Researcher: The target is a thioredoxin-like fold domain-containing protein from Archaea.

Target sequence: MEGLVVSGRFKIVIFKSERTPKYSQVVKTVRSSLEKLGLDLEVEEVDVSKNPEMAVRSGVISTPTIDIVGLNWRFIGLPTEDELIAVLESLKEEGEKRGKEE

Starting minibinder: SNNMTYEEFVAAMKDPGKDPEQLGEIAGKFGAVHPEKLAKYFLQLYEELKGDKESPLYKKFRAFLSALFAYNDIMAEENQ

Computed backbone of the complex, before any changes:
Amino acid sequence: MEGLVVSGRFKIVIFKSERTPKYSQVVKTVRSSLEKLGLDLEVEEVDVSKNPEMAVRSGVISTPTIDIVGLNWRFIGLPTEDELIAVLESLKEEGEKRGKEE
Amino acid sequence: SNNMTYEEFVAAMKDPGKDPEQLGEIAGKFGAVHPEKLAKYFLQLYEELKGDKESPLYKKFRAFLSALFAYNDIMAEENQ
């Protein structure tokens, strides 16, 4: 039994450092994408300088990295809003297909 | 070099003659060529050490990780 999924099966983790280029743009892209899709997912921000263990456990060695926990998908670097929305739309499909093998 | 094994990585981490900043540069250069191997080595060593976070080796590993990310951020800025 995997008890690691909190408040649902999906969340977003954004790995960053204090020097991550365009970090505010990364956060805005993530939050805007969620708002446009009507998804209420937890967004966790992890500073790899302060919490390197979390980065290690996630296989992260560079920032920014956007990890979509539960979907087993990540972006290395800054995705476009369209790229992020395309991936996040699959979460709406997964929710609608609840109980199917996919 | 670009052929560091996990055993060599662990030996370097345990070497009292190598400080966290030196290790960060070594690993940063290795990870530029072999990012997936480096991530795998990190996870493997972390899993070995997480049971005793007060150990000197864990503390050195943690300092090394901070140095690595600092190194990578500097390299990313210089290459833009």
């Amino acid at each position: 039994m995997e008890g690691l999924v909190v408040s649902g099966r999906f969340k977003i983790v954004i790995f960053k450092s204090e020097r991550t280029p365009k970090y505010s743009q990364v956060v805005k892209t993530v939050r805007s994408s969620l708002e446009k899709l009507g998804l209420d997912l937890e967004v966790e921000e992890v500073d790899v300088s302060k919490n390197p263990e979390m980065a290690v456990r996630s296989g992260v060695i560079s920032t920014p990295t956007i990890d979509i926990v539960g979907l087993n998908w990540r972006f290395i670097g800054l995705p476009t809003e369209d790229e992020l929305i395309a991936v996040l739309e699959s979460l709406k499909e997964e929710g609608e297909k609840r109980g199917k093998e996919e | 070099s670009n052929n560091m094994t996990y055993e060599e990585f662990v030996a370097a981490m345990k070497d009292p003659g190598k400080d966290p900043e030196q290790l960060g540069e070594i690993a940063g250069k290795f990870g530029a060529v072999h990012p997936e191997k480096l991530a795998k080595y990190f996870l493997q060593l972390y899993e070995e050490l997480k049971g005793d976070k007060e150990s000197p080796l864990y503390k050195k590993f943690r300092a090394f990780l901070s140095a690595l990310f600092a190194y990578n951020d500097i390299m990313a800025e210089e290459n833009q």

Modeller: All structures and binding effects here are computed estimates that await experimental confirmation.

Researcher: What happens with Y58F and F61Q in the binder?

Modeller: The pair is expected to reduce affinity sharply. On helix 4, Y58 hydrogen-bonds to target E53, and F61 grazes target V56. Phenylalanine lacks the bonding hydroxyl and glutamine is more polar, but the variant has no reliable pose to show which matters.

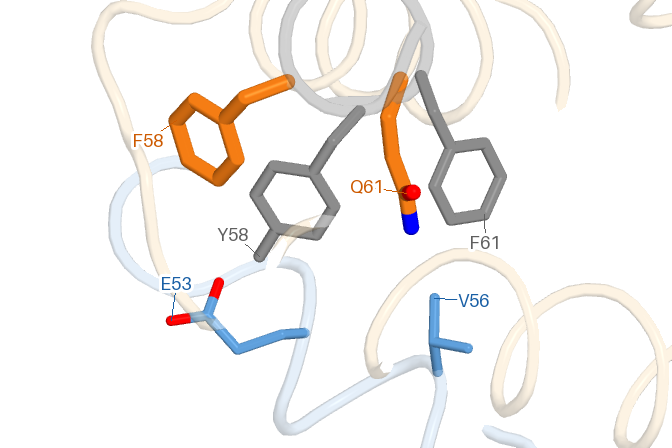
Y58F and F61Q near target E53 and V56, with old side chains gray, new ones orange and target residues blue. Only one of the repeated predictions is pictured each time, with dashes for its possible hydrogen bonds; the text counts only contacts that most of the models share.

Researcher: And D73R with Q80S?

Modeller: That scores far below the parent, meaning the best design so far. D73 hydrogen-bonds to target S17 and rests against target R19, while Q80 has no steady contact. The new pose is uncertain, though arginine may repel R19.

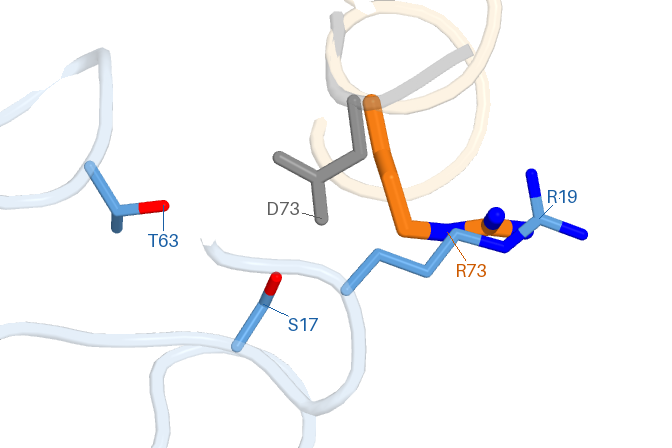
D73R overlaid on the parent's pose, near target S17, R19 and T63.

Researcher: What about L65R and F69R?

Modeller: Expected affinity falls steeply. L65 meets target V56, and F69 covers target V48, V60, I61 and S62. No dependable pose emerges, plausibly because burying charges on this largely nonpolar patch is costly.

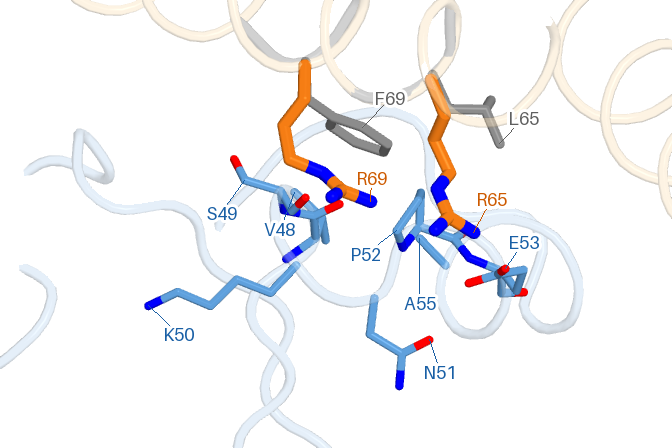
L65R and F69R overlaid on the parent's pose, near target V48, P52 and A55.

Researcher: How do Y46R and Y58V fare?

Modeller: They score far below the parent. Y46, on helix 3, lies across target E53, V56 and R57, and Y58 bonds to E53. The variant cannot be placed confidently; losing both tyrosines probably weakens the hold on this target helix.

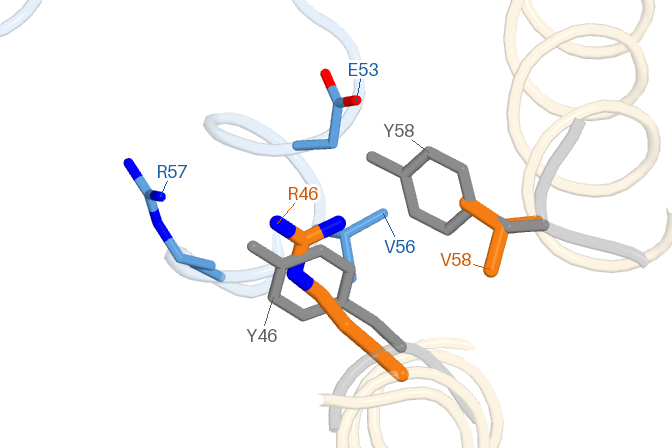
Y46R and Y58V overlaid on the parent's pose, near target E53, V56 and R57.

Researcher: What do D19T and L68V do?

Modeller: They are expected to enhance affinity, and both carry forward. Loop position 19 has no steady target contact before or after. V68, unlike the leucine, brushes target I61, and binder L43 now meets target V56. Subtle repacking may be responsible, but neither mutation is isolated.

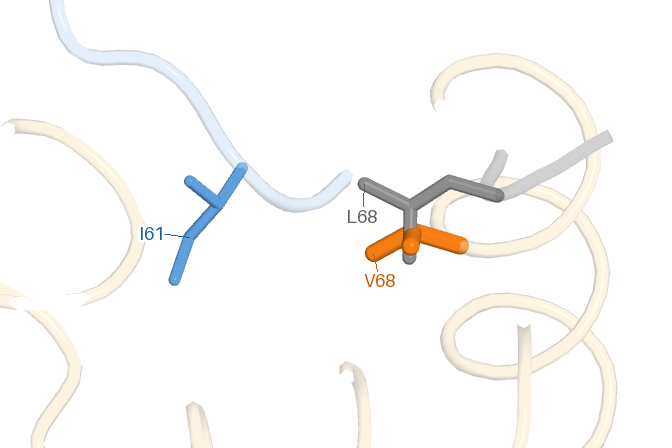
L68V beside target I61.

Researcher: And L38F with E77M on that parent?

Modeller: A large reduction in affinity is predicted. L38 sits against target I61, and E77 forms a salt bridge with target R19. Methionine cannot keep that bridge and phenylalanine may crowd I61, though no trustworthy pose confirms it.

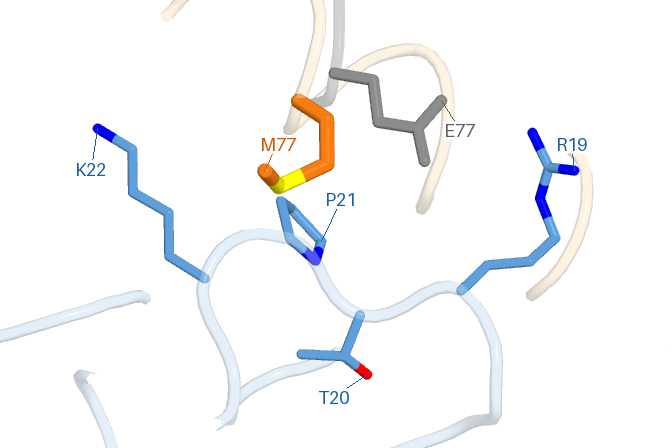
E77M overlaid on the parent's pose, near target R19, T20 and P21.

Researcher: What about E36Q and F42N?

Modeller: They score about level with the parent, which stays. Position 36 still has no steady contact, and N42 touches target V56 as phenylalanine does. Binder R62 gains a hydrogen bond to the target's K50 backbone. The ring at 42 appears dispensable.

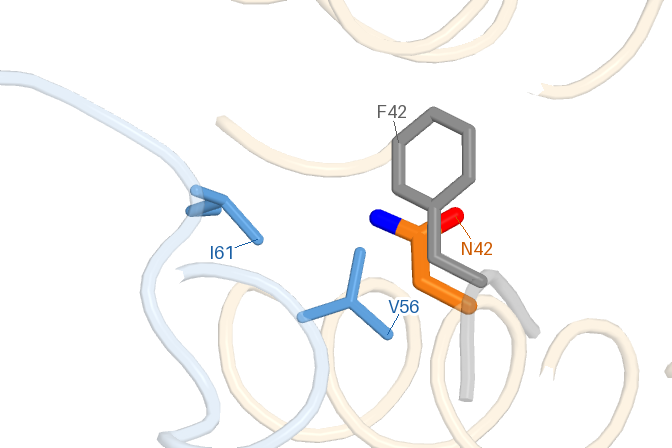
F42N near target V56 and I61.

Researcher: How does Y46N with E77W compare?

Modeller: It scores far below the parent. Asparagine is probably too small to replace Y46 across target E53, V56 and R57, and tryptophan cannot form E77's salt bridge with target R19. The binding geometry is unresolved.

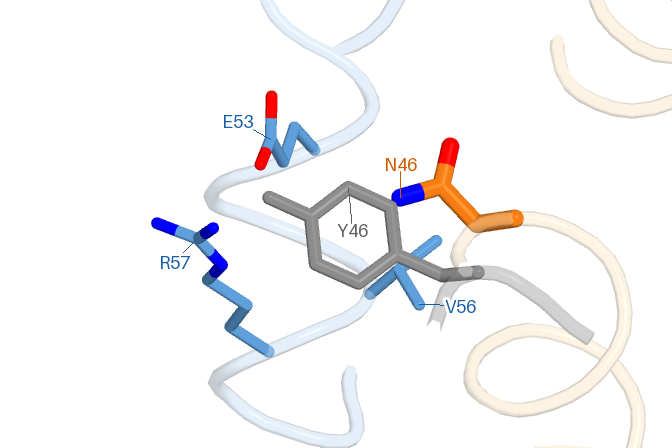
Y46N near target E53, V56 and R57.

Researcher: And A27L with L45F?

Modeller: This step is expected to reduce affinity. Neither position, on helices 2 and 3, steadily touches the target in either design. Binder R62 gains the bond to target K50, but binder L38 loses target I61, perhaps because bulkier side chains shift the helices.

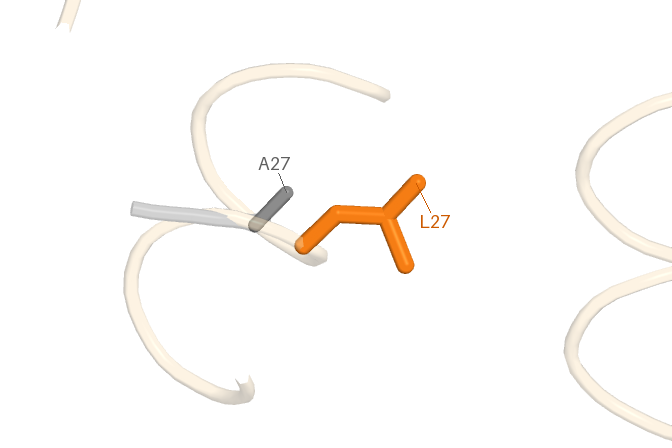
A27L, with no target residue close enough to draw.

Researcher: What comes of R62N and E77D?

Modeller: Predicted affinity drops greatly. R62 lies against target P52 and E53, forming a salt bridge with the latter; N62 only skims P52. D77 loses the bridge to target R19 and just reaches target P21. Binder Y58 also loses its packing against E53. Both replacements seem too short, and asparagine is uncharged.

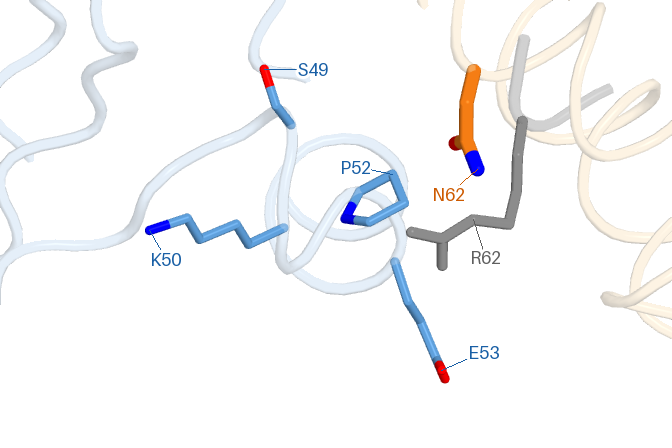
R62N near target K50, P52 and E53.

Researcher: What about A27M and P56D?

Modeller: The variant scores below the parent. Neither site has a steady target contact before or after, and binder D73 gains packing and a backbone hydrogen bond at target T63. These contacts do not explain the decline.

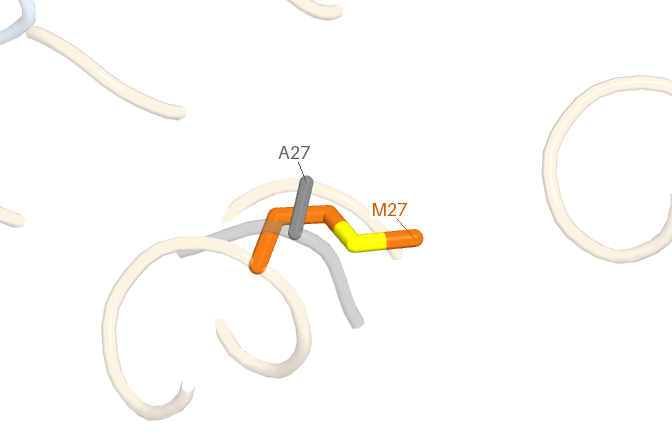
A27M, with no target residue within drawing range.

Researcher: And F42N paired with S66I?

Modeller: That scores above the parent and replaces it. N42 keeps contact with target V56, while I66 settles against target S49 and P52, where serine has no steady contact. Binder R62 bonds to the target's K50 backbone, although binder Y58 loses packing against target E53. Since the earlier F42N pair is neutral, isoleucine's added nonpolar surface may be the difference, but it is never tried alone.

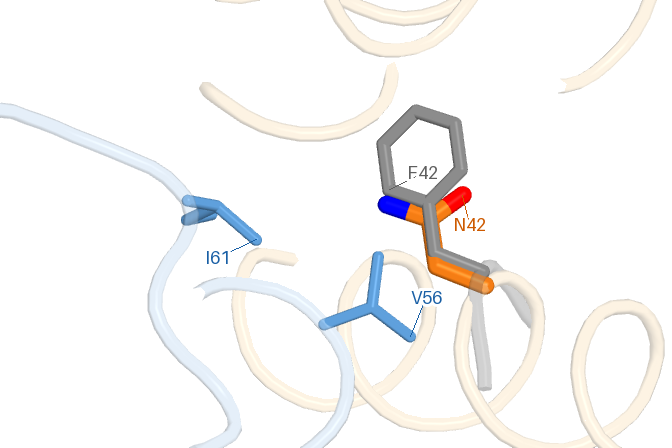
F42N beside target V56 and I61.

Researcher: How do R62G and A76K do?

Modeller: They are expected to reduce affinity. Glycine gives up all of R62's contacts with target K50, P52 and E53, while K76 gains only glancing contact with target S62, I76 and G77. Binder I66 also loses target P52. The light new contacts apparently cannot compensate, and glycine may loosen helix 4.

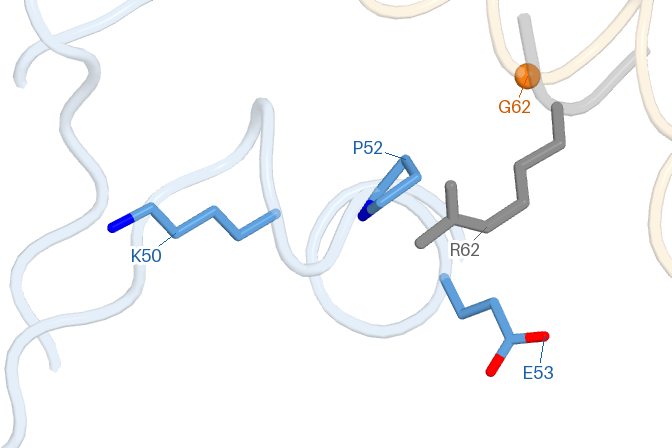
R62G near target K50, P52 and E53.

Researcher: What about D73L and E77F?

Modeller: Together they score below the parent. L73 spreads over target R19, T20, P21 and T63, but forfeits aspartate's hydrogen bonds to target S17 and T63. F77 loses a faint contact with R19. This suggests polar bonding matters more here than added packing.

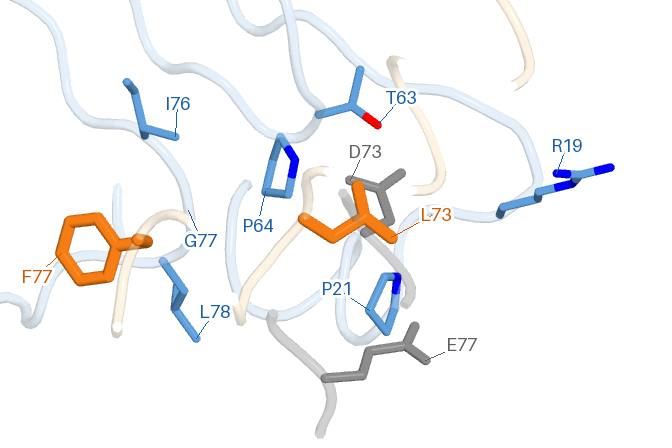
D73L and E77F near target R19, P21 and T63, with the parent overlaid on the new pose.

Researcher: And L43Q with F69V?

Modeller: This pair is expected to enhance affinity and joins the parent. Q43 keeps leucine's contact with target V56, adds target G59, and hydrogen-bonds to the target backbone at V56 and R57. V69 retains target V48, I61 and S62 but releases A55, V60 and T63. Binder D73 trades target S17 and R19 for S62 and the T63 backbone. The new backbone bonds may outweigh the lost packing, though the two mutations cannot be separated.

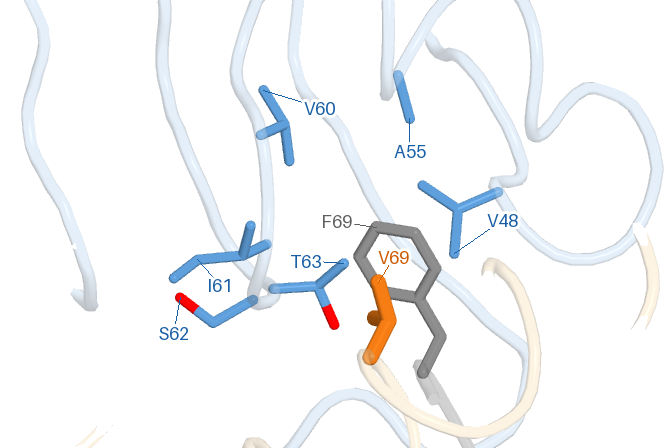
F69V near target V48, V60, I61 and S62.

Researcher: What do Y46M and D73L give?

Modeller: A steep fall in expected affinity. In this parent, Y46 also hydrogen-bonds to target R57, and D73 bonds to the backbone and side chain of target T63. The variant has no reliable pose, and its nonpolar replacements presumably sacrifice those bonds.

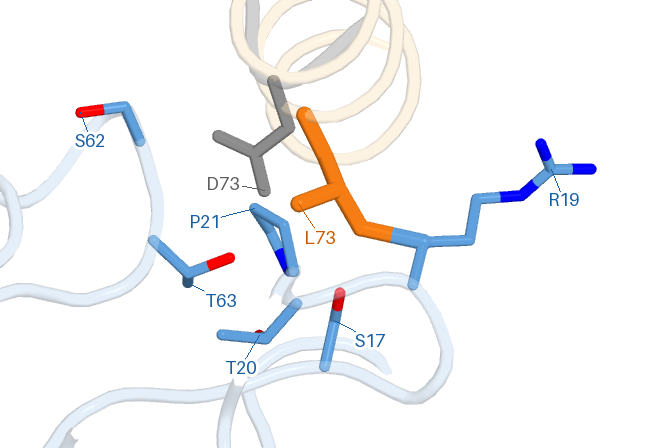
D73L near target S17, R19, S62 and T63.

Researcher: How about N42L and V69F?

Modeller: They score far below the parent. L42 firms up a marginal contact with target V56, and F69 regains its broad footprint. However, binder I66 loses target S49, and binder D73 recovers its bond to target S17 while losing packing against target S62 and T63. The added bulk may displace neighbouring contacts.

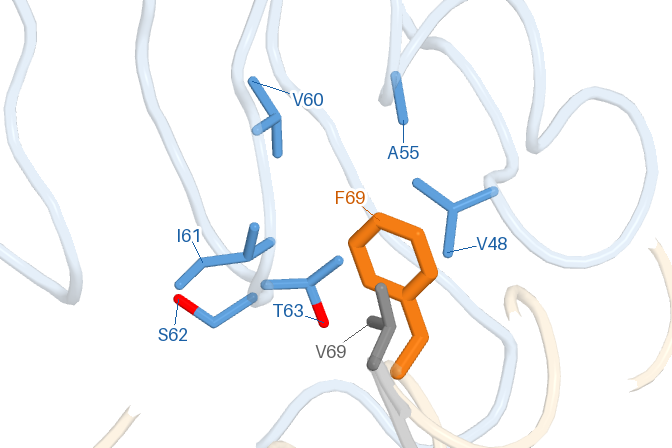
V69F near target V48, A55, V60 and I61.

Researcher: And P35I with A39Y?

Modeller: These are expected to reduce affinity greatly. I35 contacts target I61 more fully than proline does, and Y39 meets target G59 as alanine does. Binder Y58 regains packing against target E53, but binder Q43 loses its bond to the target's R57 backbone. Tyrosine may be too bulky here, or removing proline may alter helix 3.

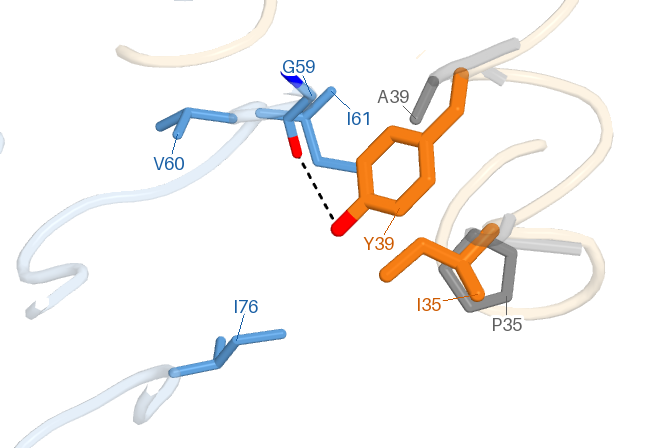
P35I and A39Y near target G59, V60 and I61.

Researcher: Which design is best overall?

Modeller: The one carrying D19T, F42N, L43Q, S66I, L68V and F69V. It scores far above the start, with a confidently predicted interface.

Its sequence: SNNMTYEEFVAAMKDPGKTPEQLGEIAGKFGAVHPEKLAKYNQQLYEELKGDKESPLYKKFRAFLIAVVAYNDIMAEENQ

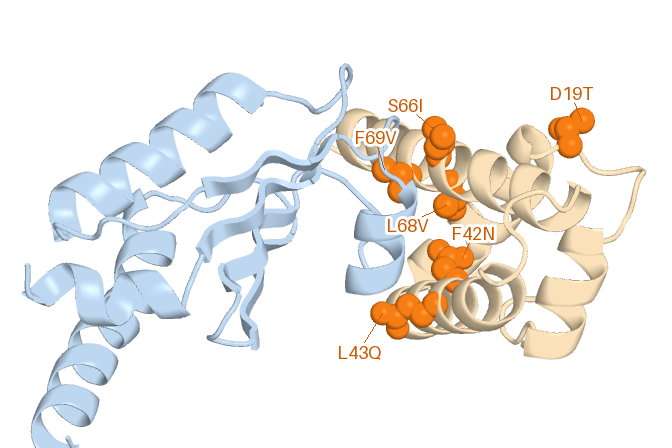
The final complex, with the target pale blue, the binder pale orange and side chains that differ from the start as orange spheres.

Researcher: What does this target want from a binder?

Modeller: On binder helix 3, the predictions favor leucine at 38 against target I61, a small residue at 39 against target G59, glutamine at 43 bonding to the target's V56 and R57 backbone, and tyrosine at 46 across target E53, V56 and R57.

On helix 4, they favor Y58 and R62 as polar partners for target E53, then aliphatic L65, I66 and V69 over the target patch around V48, P52, V56 and I61. Binder N72 and D73 supply hydrogen bonds to the target backbone at I61 and T63, and binder I74 rests against target R19.

They disfavor positive charge at binder 65, 69 and 73, leucine at 73, replacing Y46, Y58 or R62, and aromatic bulk at 38, 39 or, in the final setting, 69. Because the mutations come in pairs, each single-position preference remains an inference.